Researcher: Which surface of the target, an ArsR/SmtB family transcription factor from Bacillaceae, does this minibinder cover?

Modeller: A mostly helical face, rich in polar and basic side chains, with adjoining loops and strands. All structures and effects on binding here come from computation, not measurement.

Researcher: The target is: MYMQIERFNDGAEVLKVLAHPTRIALVNFMIEKGPVNVTTLYEAFGMPQSTISQHLSRLKSVKIVSGTRRGLEIYYEVKDKRVENILNAVVSA

The starting binder is: QNLFGFTEEEIEEVEEEFDEEDLEFYLNNGFGAREFRKLKRAFHRGDEEEFTRIFDKGYEKAAKQDPDFDEDDKRFNKKLLLAQLKAMANQ

A model of the two together, with the target as the first chain:
Amino acid sequence: MYMQIERFNDGAEVLKVLAHPTRIALVNFMIEKGPVNVTTLYEAFGMPQSTISQHLSRLKSVKIVSGTRRGLEIYYEVKDKRVENILNAVVSA
Amino acid sequence: QNLFGFTEEEIEEVEEEFDEEDLEFYLNNGFGAREFRKLKRAFHRGDEEEFTRIFDKGYEKAAKQDPDFDEDDKRFNKKLLLAQLKAMANQ
């Protein structure tokens, strides 16, 4: 009786946010490297810090990544285990 | 204030998910100190037209570096900026 489509809302938002080449690359980098600060990310990607920060905010909004304060810096890492499985399926090893 | 197109609930959801340092970090890195001061003044005056003009200019700079940014990304980043400014006003 009750296929409640709304139970798929969270997964759909994760997929929408991941459907972005830069965000996939950022997530893959963080899976490989573990927790990194924003400086490491923008230097590795050759992108302005503002661009990286806006991508990180989108990833955090759907809980794909989390930030943890370590001293004066914030370190970002992948939090959502589903995303690791998604990337394993769509990104060639 | 009308929160420039967002409800109080929408802004509070962002505040609950992000701590103050996260929000400040995102927005300061998008606008530089001069533009951020102008955004703050426009916010405190309730000047939506000036706020939007400054925000759109800063967002355009970031979007040039990644053409896959879309309107959902822009709307979300505007919400983050408003949440930061609201949080700073409450301090």

What does Gln65Glu, in the binder's fourth helix, do?

Modeller: The predicted interaction is essentially unchanged. Glu65 rests against the target's Pro48, which offers its charge no partner. The starting binder has no reliable placement to compare with, and it remains the working design.

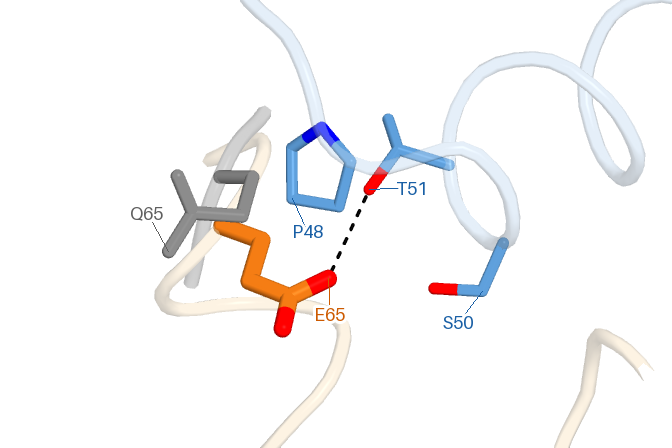
Gln65Glu near the target's Pro48, Ser50 and Thr51, with old side chains gray, new ones orange and target residues blue. The close-ups each come from a single predicted structure, whose polar contacts are dashed; a bond that most other predictions lack is treated as absent in the text.

Researcher: And Phe25Leu/Asp68Glu, in the second helix and a loop?

Modeller: These make no appreciable difference to predicted binding and are not kept. Neither version docks convincingly, so contacts tell us nothing.

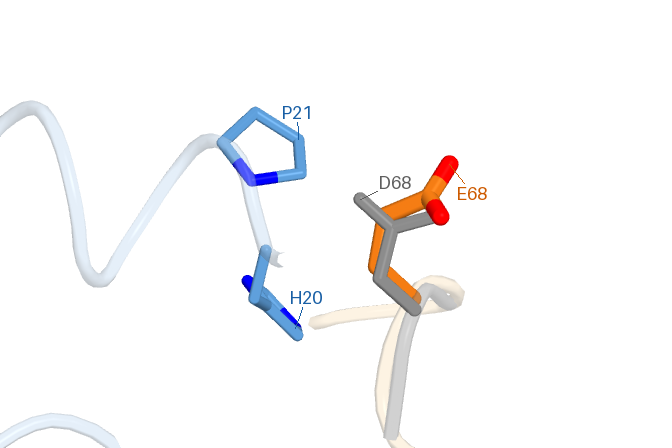
Asp68Glu near the target's His20 and Pro21.

Researcher: What about Glu17Leu/Glu21Asp/Asn29Gly/Asp68Gly?

Modeller: This set is predicted to stabilize the complex and becomes the working design. A defined interface appears. Leu17, in the first helix, lies against the target's Ser61 and makes a backbone hydrogen bond to Lys60. Asp21, in the second, forms a salt bridge with the target's Arg69 and touches Ile74. The loop glycines, Gly29 and Gly68, only graze its Ser50 and His20, respectively. No single swap can take the credit.

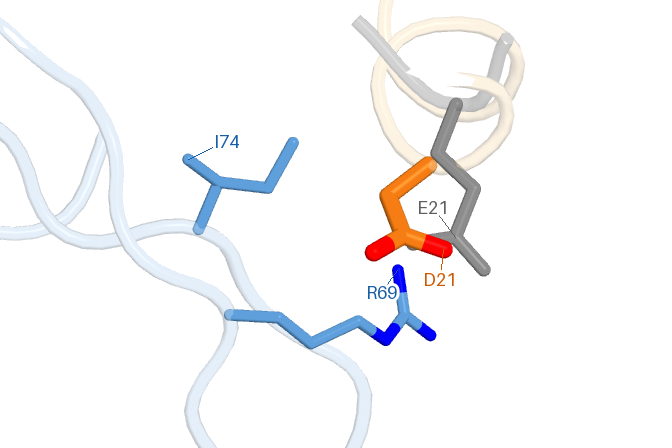
Glu21Asp beside the target's Arg69 and Ile74.

Researcher: How does Asn77Ser, in the fifth helix, fare?

Modeller: The modelled interaction gets stronger, so Ser77 is carried forward. It keeps the hydrogen bond to the target's Gln54 without asparagine's additional packing. Elsewhere, binder Phe25 meets Ser50, Asp66 hydrogen-bonds to His20, and Asp72 reaches Lys16. The smaller side chain may let the surfaces settle closer.

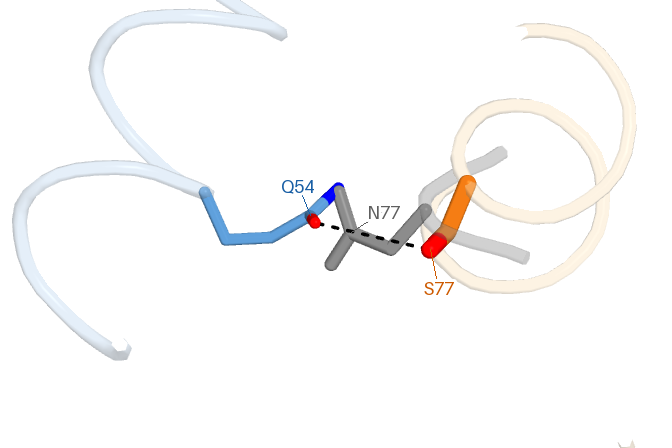
Asn77Ser beside the target's Gln54.

Researcher: Leu3Ile, in the loop near the binder's N-terminus?

Modeller: It is predicted to be tolerated, without benefit, and is left out. Neither side chain makes lasting contact with the target.

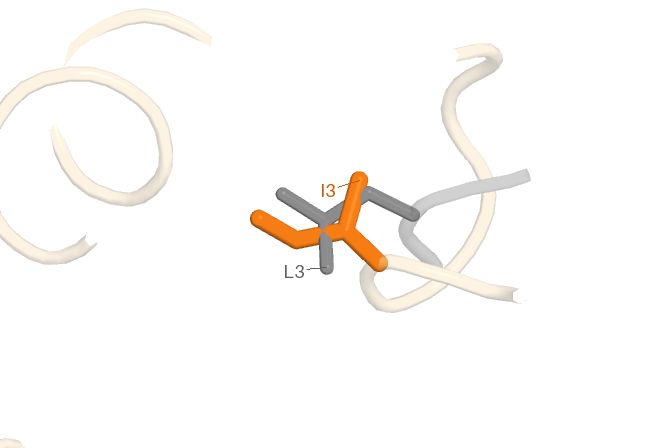
Leu3Ile, with no target residue close enough to draw.

Researcher: What happens with Gln65Leu/Asp73His/Phe76Tyr/Ser77Lys?

Modeller: The variant is predicted to be severely damaging and is dropped. In the working design, Gln65 touches the target's Pro48. From the fifth helix, Asp73 pairs with its Arg23 and Arg58, Phe76 lies across Ser57, Arg58 and Ser61, and Ser77 bonds to Gln54. The variant has no dependable docking position. Removing an acid and adding lysine near those arginines is a plausible cause, though the swaps are not separated.

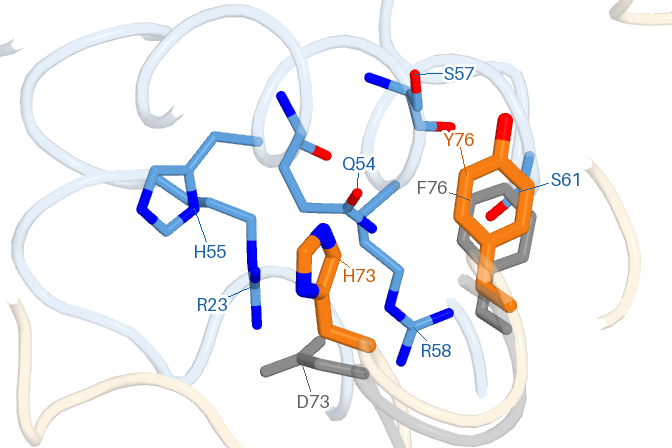
Asp73His/Phe76Tyr laid onto the earlier pose, with the target's Arg23, Gln54, His55, Ser57, Arg58 and Ser61.

Researcher: And Phe31Met, in a binder loop?

Modeller: The modelled interaction gets weaker, so Phe31 stays. Neither residue consistently touches the target, and the contacts leave the loss unexplained.

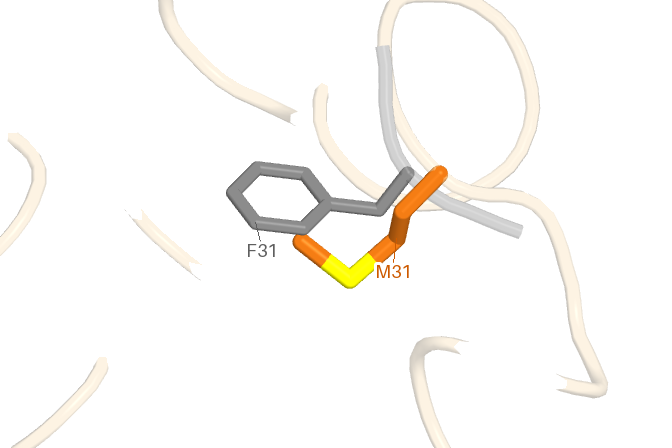
Phe31Met, with no target residue within drawing range.

Researcher: What of Asp19Leu/Asp21Ser/Glu24Lys/Leu80Met?

Modeller: Together they are predicted to destabilize the complex, and we discard them. The binder shifts. Loop residue Asp19 loses its salt bridge to the target's Lys60 and its contacts with Ile74 and Tyr76. In the second helix, Ser21 makes only glancing contacts where Asp21 hydrogen-bonded to Ser53 and Tyr76, and Lys24 abandons Gln49 and Ser50. Position 80, in the fifth helix, skims Ser57 either way. Shedding negative charge probably suits this basic surface poorly.

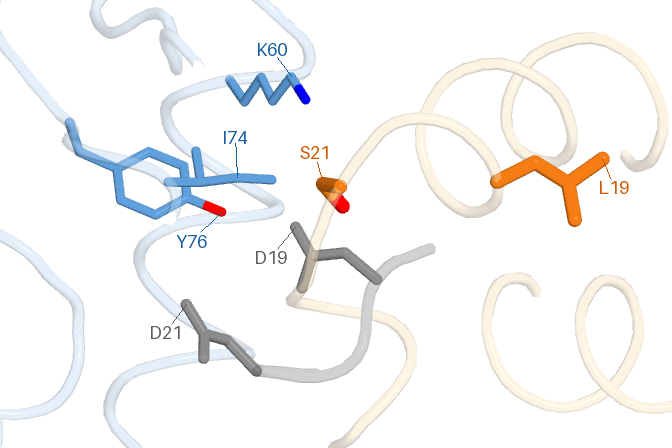
Asp21Ser and Asp19Leu near the target's Lys60, Ile74 and Tyr76, with the old binder laid onto the new pose.

Researcher: How about Glu20Tyr/Phe25Ala/Phe69Ala/Asp73Lys?

Modeller: Predicted binding weakens drastically, and the working design stands. No credible placement survives. The swaps remove Glu20's salt bridge from the second helix to the target's Arg69, Phe25's packing against Ser50 and Gln54, and the loop residue Phe69's cover over Thr51, Gln54 and His55. They also put a positive charge where Asp73 meets Arg23 and Arg58. Any of these could contribute.

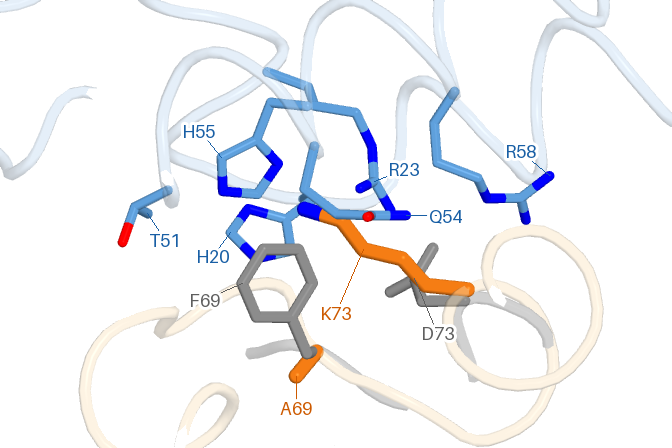
Asp73Lys and Phe69Ala laid onto the earlier pose, with the target's His20, Arg23, Thr51, Gln54, His55 and Arg58.

Researcher: And Asp73Pro alone?

Modeller: It is predicted to destabilize the complex greatly, so Asp73 stays. The binder again lacks a trustworthy position. Proline cannot pair with the target's Arg23 and Arg58, and it may also distort the helix. Every variant replacing this aspartate fares badly, which suggests that its charge matters.

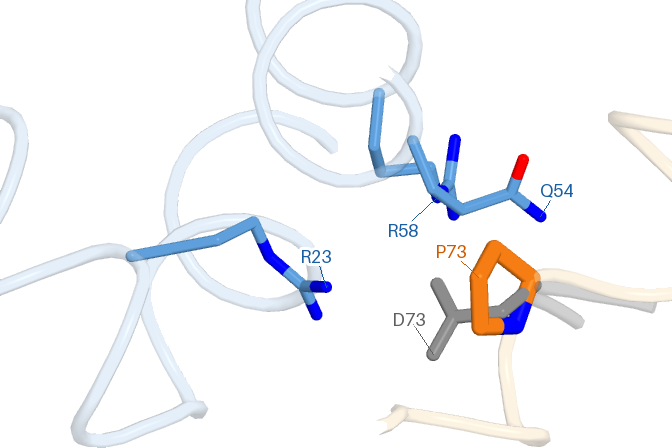
Asp73Pro near the target's Arg23, Gln54 and Arg58.

Researcher: What does Asp22Glu/Gly30Ile do?

Modeller: The pair is predicted to be advantageous and joins the working design. In the second helix, Glu22 keeps the salt bridge to the target's Lys60 but gives up a hydrogen bond to Ser57. In the following loop, Ile30 leans on Gln54, where glycine had no lasting contact. The binder repositions, bringing Phe18 against Lys60 and Ser61 and Phe25 against Val38, while Asp19 leaves Lys60, Ile74 and Tyr76. The added nonpolar packing may outweigh those losses.

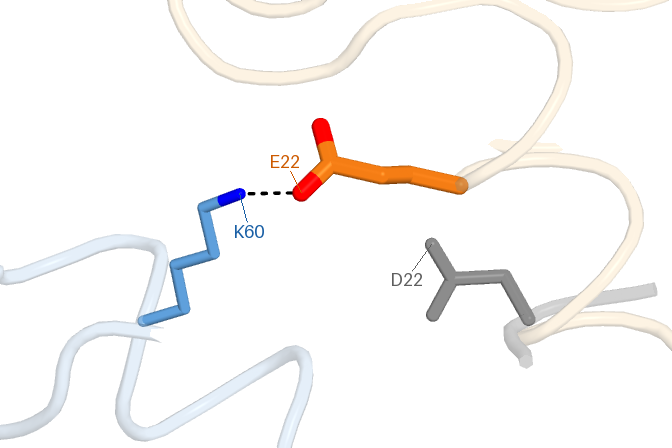
Asp22Glu beside the target's Lys60, with the old binder laid onto the new pose.

Researcher: Tyr26Val, in the second helix?

Modeller: Predicted binding holds about level, and the swap is not adopted. Tyrosine spans the target's Ser53, Leu56, Ser57 and Tyr76, hydrogen-bonding to the last. Valine reaches just Ser53 and Gln54, while binder Glu22 and Phe25 pick up Ile74 and Gln49, respectively. The ring and hydroxyl therefore seem dispensable.

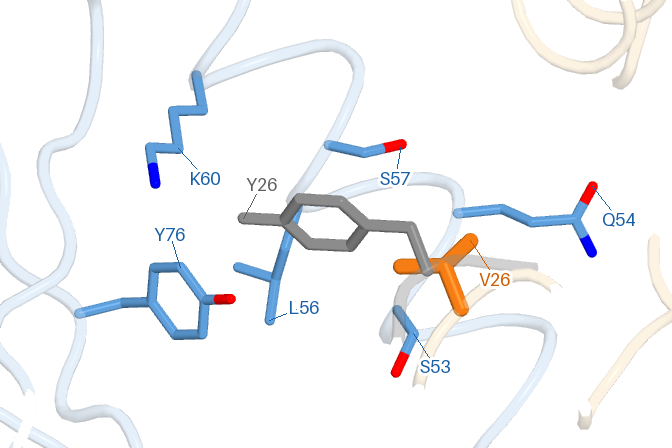
Tyr26Val among the target's Ser53, Gln54, Leu56, Ser57, Lys60 and Tyr76.

Researcher: And Phe69Leu/Leu80Asn?

Modeller: The modelled interaction gets much weaker, so both are rejected. The binder's placement becomes uncertain. Leucine may be a poor substitute for the flat ring covering the target's Thr51, Gln54 and His55. Leu80 hardly reaches Ser57, but asparagine there could unsettle the binder's own helix, so the cause remains open.

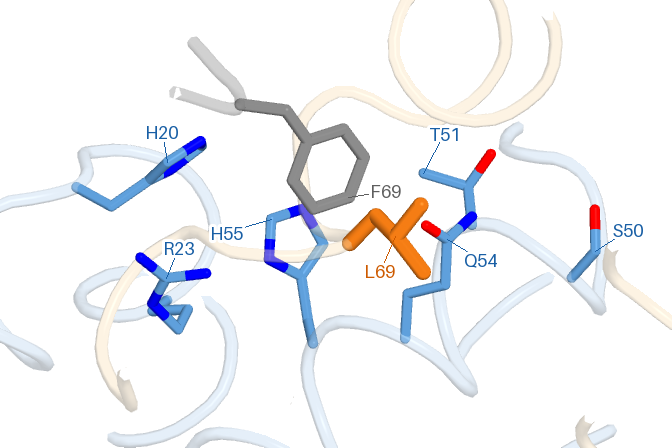
Phe69Leu laid onto the earlier pose, with the target's His20, Arg23, Ser50, Thr51, Gln54 and His55.

Researcher: What about Phe18Val/Gln65Asp?

Modeller: That combination is predicted to be highly damaging and is set aside. From its loop, Phe18 covers the target's Ser57, Lys60 and Ser61, whereas valine makes no persistent contact, perhaps because it is too short. Asp65 only brushes Pro48 and Thr51. Binder Phe25 also loses Val38, and Tyr26 loses Ser57 and its bond to Tyr76. New contacts elsewhere apparently fail to compensate.

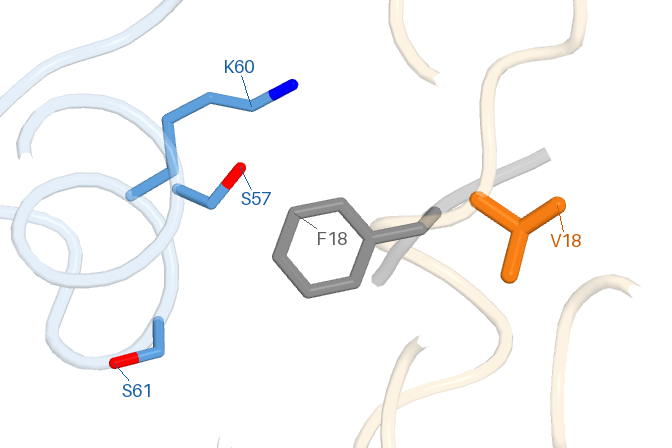
Phe18Val beside the target's Ser57, Lys60 and Ser61.

Researcher: How does Tyr26Leu/Ala62Phe fare?

Modeller: It is predicted to stabilize the complex, making it the new working design. Leu26 retains the target's Ser53 and Ser57 and adds a backbone hydrogen bond to Gln54. Binder Glu22 takes over hydrogen bonding to Tyr76 and nestles against Lys60 and Ile74. In the fourth helix, Phe62 spreads over Ser50, Thr51 and Gln54, a patch alanine scarcely reached. Filling that space may help, though the swaps act together.

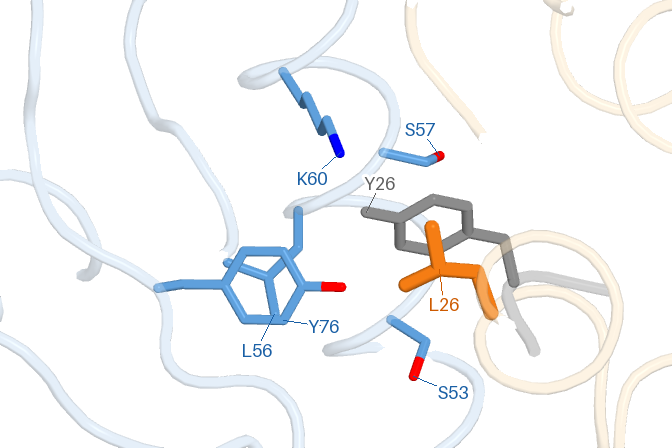
Tyr26Leu among the target's Ser53, Leu56, Ser57, Lys60 and Tyr76.

Researcher: And Glu22Ser/Leu27Gln/Asn28Asp/Asp66Asn?

Modeller: The modelled interaction weakens sharply, and none is kept. Ser22 lacks the charge and length to hold the target's Lys60, Ile74 and Tyr76. Positions 27 and 28, where the second helix ends, lose already faint contacts. Loop residue Asn66 hydrogen-bonds to Thr51 instead of His55. The binder shifts, pulling Phe18 off Ser57 and Lys60. Losing Glu22 is a likely contributor, but it is not isolated.

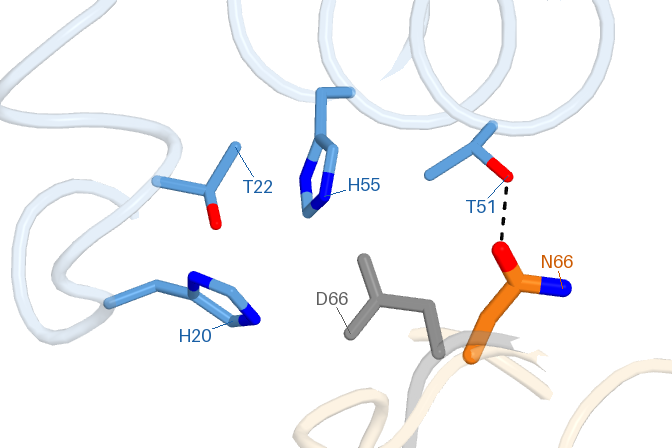
Asp66Asn near the target's His20, Thr22, Thr51 and His55.

Researcher: What does Asp19Glu do?

Modeller: It is neutral for predicted binding, so Asp19 remains. Glu19 lets go of the target's Arg69, but binder Asp21 takes up the salt bridge. Neighboring acids seem able to cover for each other.

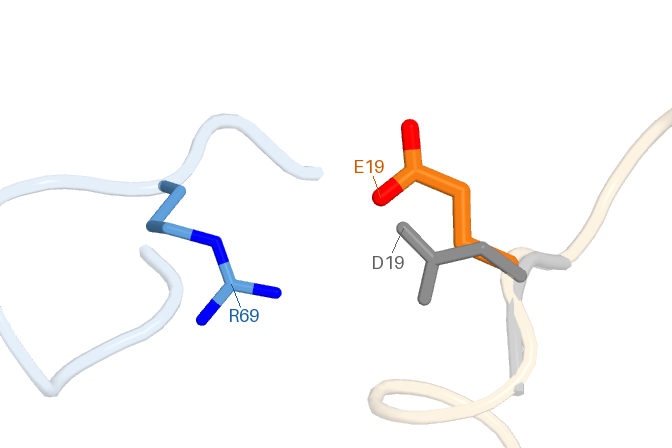
Asp19Glu near the target's Arg69.

Researcher: And Phe76Ala?

Modeller: This swap is predicted to be tolerated, with no gain to justify keeping it. Alanine still touches the target's Arg58 but loses Ser57 and Ser61. Binder Phe18 regains Ser61, which may offset the missing ring.

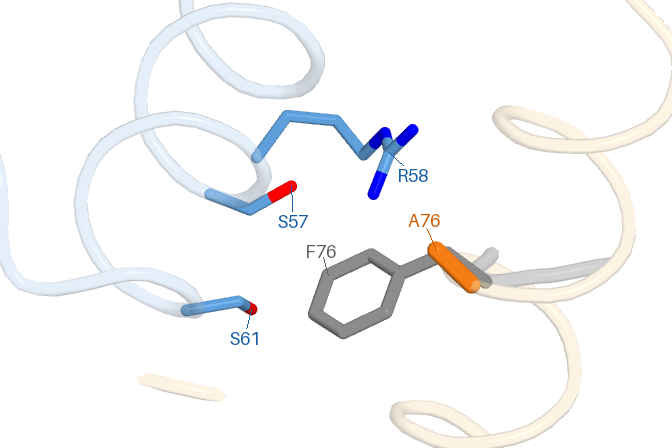
Phe76Ala beside the target's Ser57, Arg58 and Ser61.

Researcher: What about Phe18Leu/Leu26Val/Phe62Trp/Gln65Lys?

Modeller: The set is predicted to destabilize the complex and is not retained. Leu18 still meets the target's Ser57 and Lys60, and Trp62 keeps phenylalanine's contacts while adding a hydrogen bond to Ser50. However, Val26 loses Ser57 and the backbone bond to Gln54, and Lys65 loses a light touch on Pro48 and Thr51. Binder Ile30 also leaves Gln54. Several small losses of fit may add up.

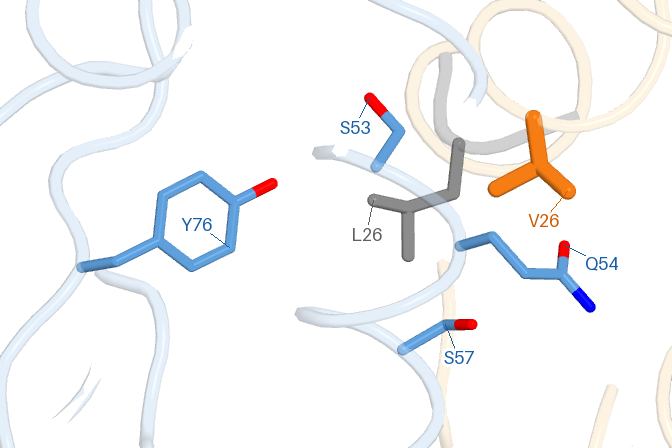
Leu26Val among the target's Ser53, Gln54, Ser57 and Tyr76.

Researcher: Which design is best overall?

Modeller: The one combining Glu17Leu/Glu21Asp/Asp22Glu/Tyr26Leu/Asn29Gly/Gly30Ile/Ala62Phe/Asp68Gly/Asn77Ser. It is predicted to bind far more strongly than the start, with a confidently modelled interface.

Its sequence is: QNLFGFTEEEIEEVEELFDEDELEFLLNGIFGAREFRKLKRAFHRGDEEEFTRIFDKGYEKFAKQDPGFDEDDKRFSKKLLLAQLKAMANQ

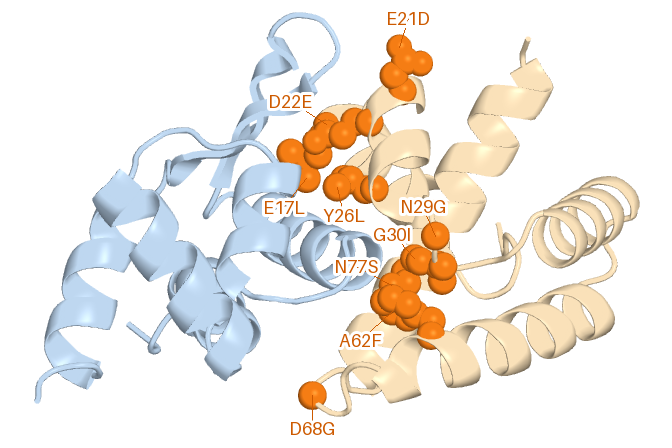
The final complex, with the target pale blue, the binder pale orange and side chains that differ from the start as orange spheres.

Researcher: So what does this target want from a binder?

Modeller: The predictions favor acids facing its basic residues: binder Asp73 at Arg23 and Arg58, Glu22 at Lys60, Asp72 at Lys16, and an acid at 19 or 21 for Arg69. Asp73 has the clearest support, from a swap made alone.

They also favor nonpolar cover along the helix running from the target's Gln49 to Ser61, supplied by binder Leu17, Phe18, Leu26, Ile30, Phe62 and Phe69, with Phe25 on neighboring Val38 and Ile74. That evidence comes mostly from combined swaps. Small, polar Ser77 suits the target's Gln54, while binder positions 26 and 76 can do without an aromatic ring.

The predictions argue against replacing Asp73, stripping several acids at once, or changing Phe31 to methionine despite its lack of steady contact. They also suggest caution about shrinking Phe18, Glu22 or Phe69.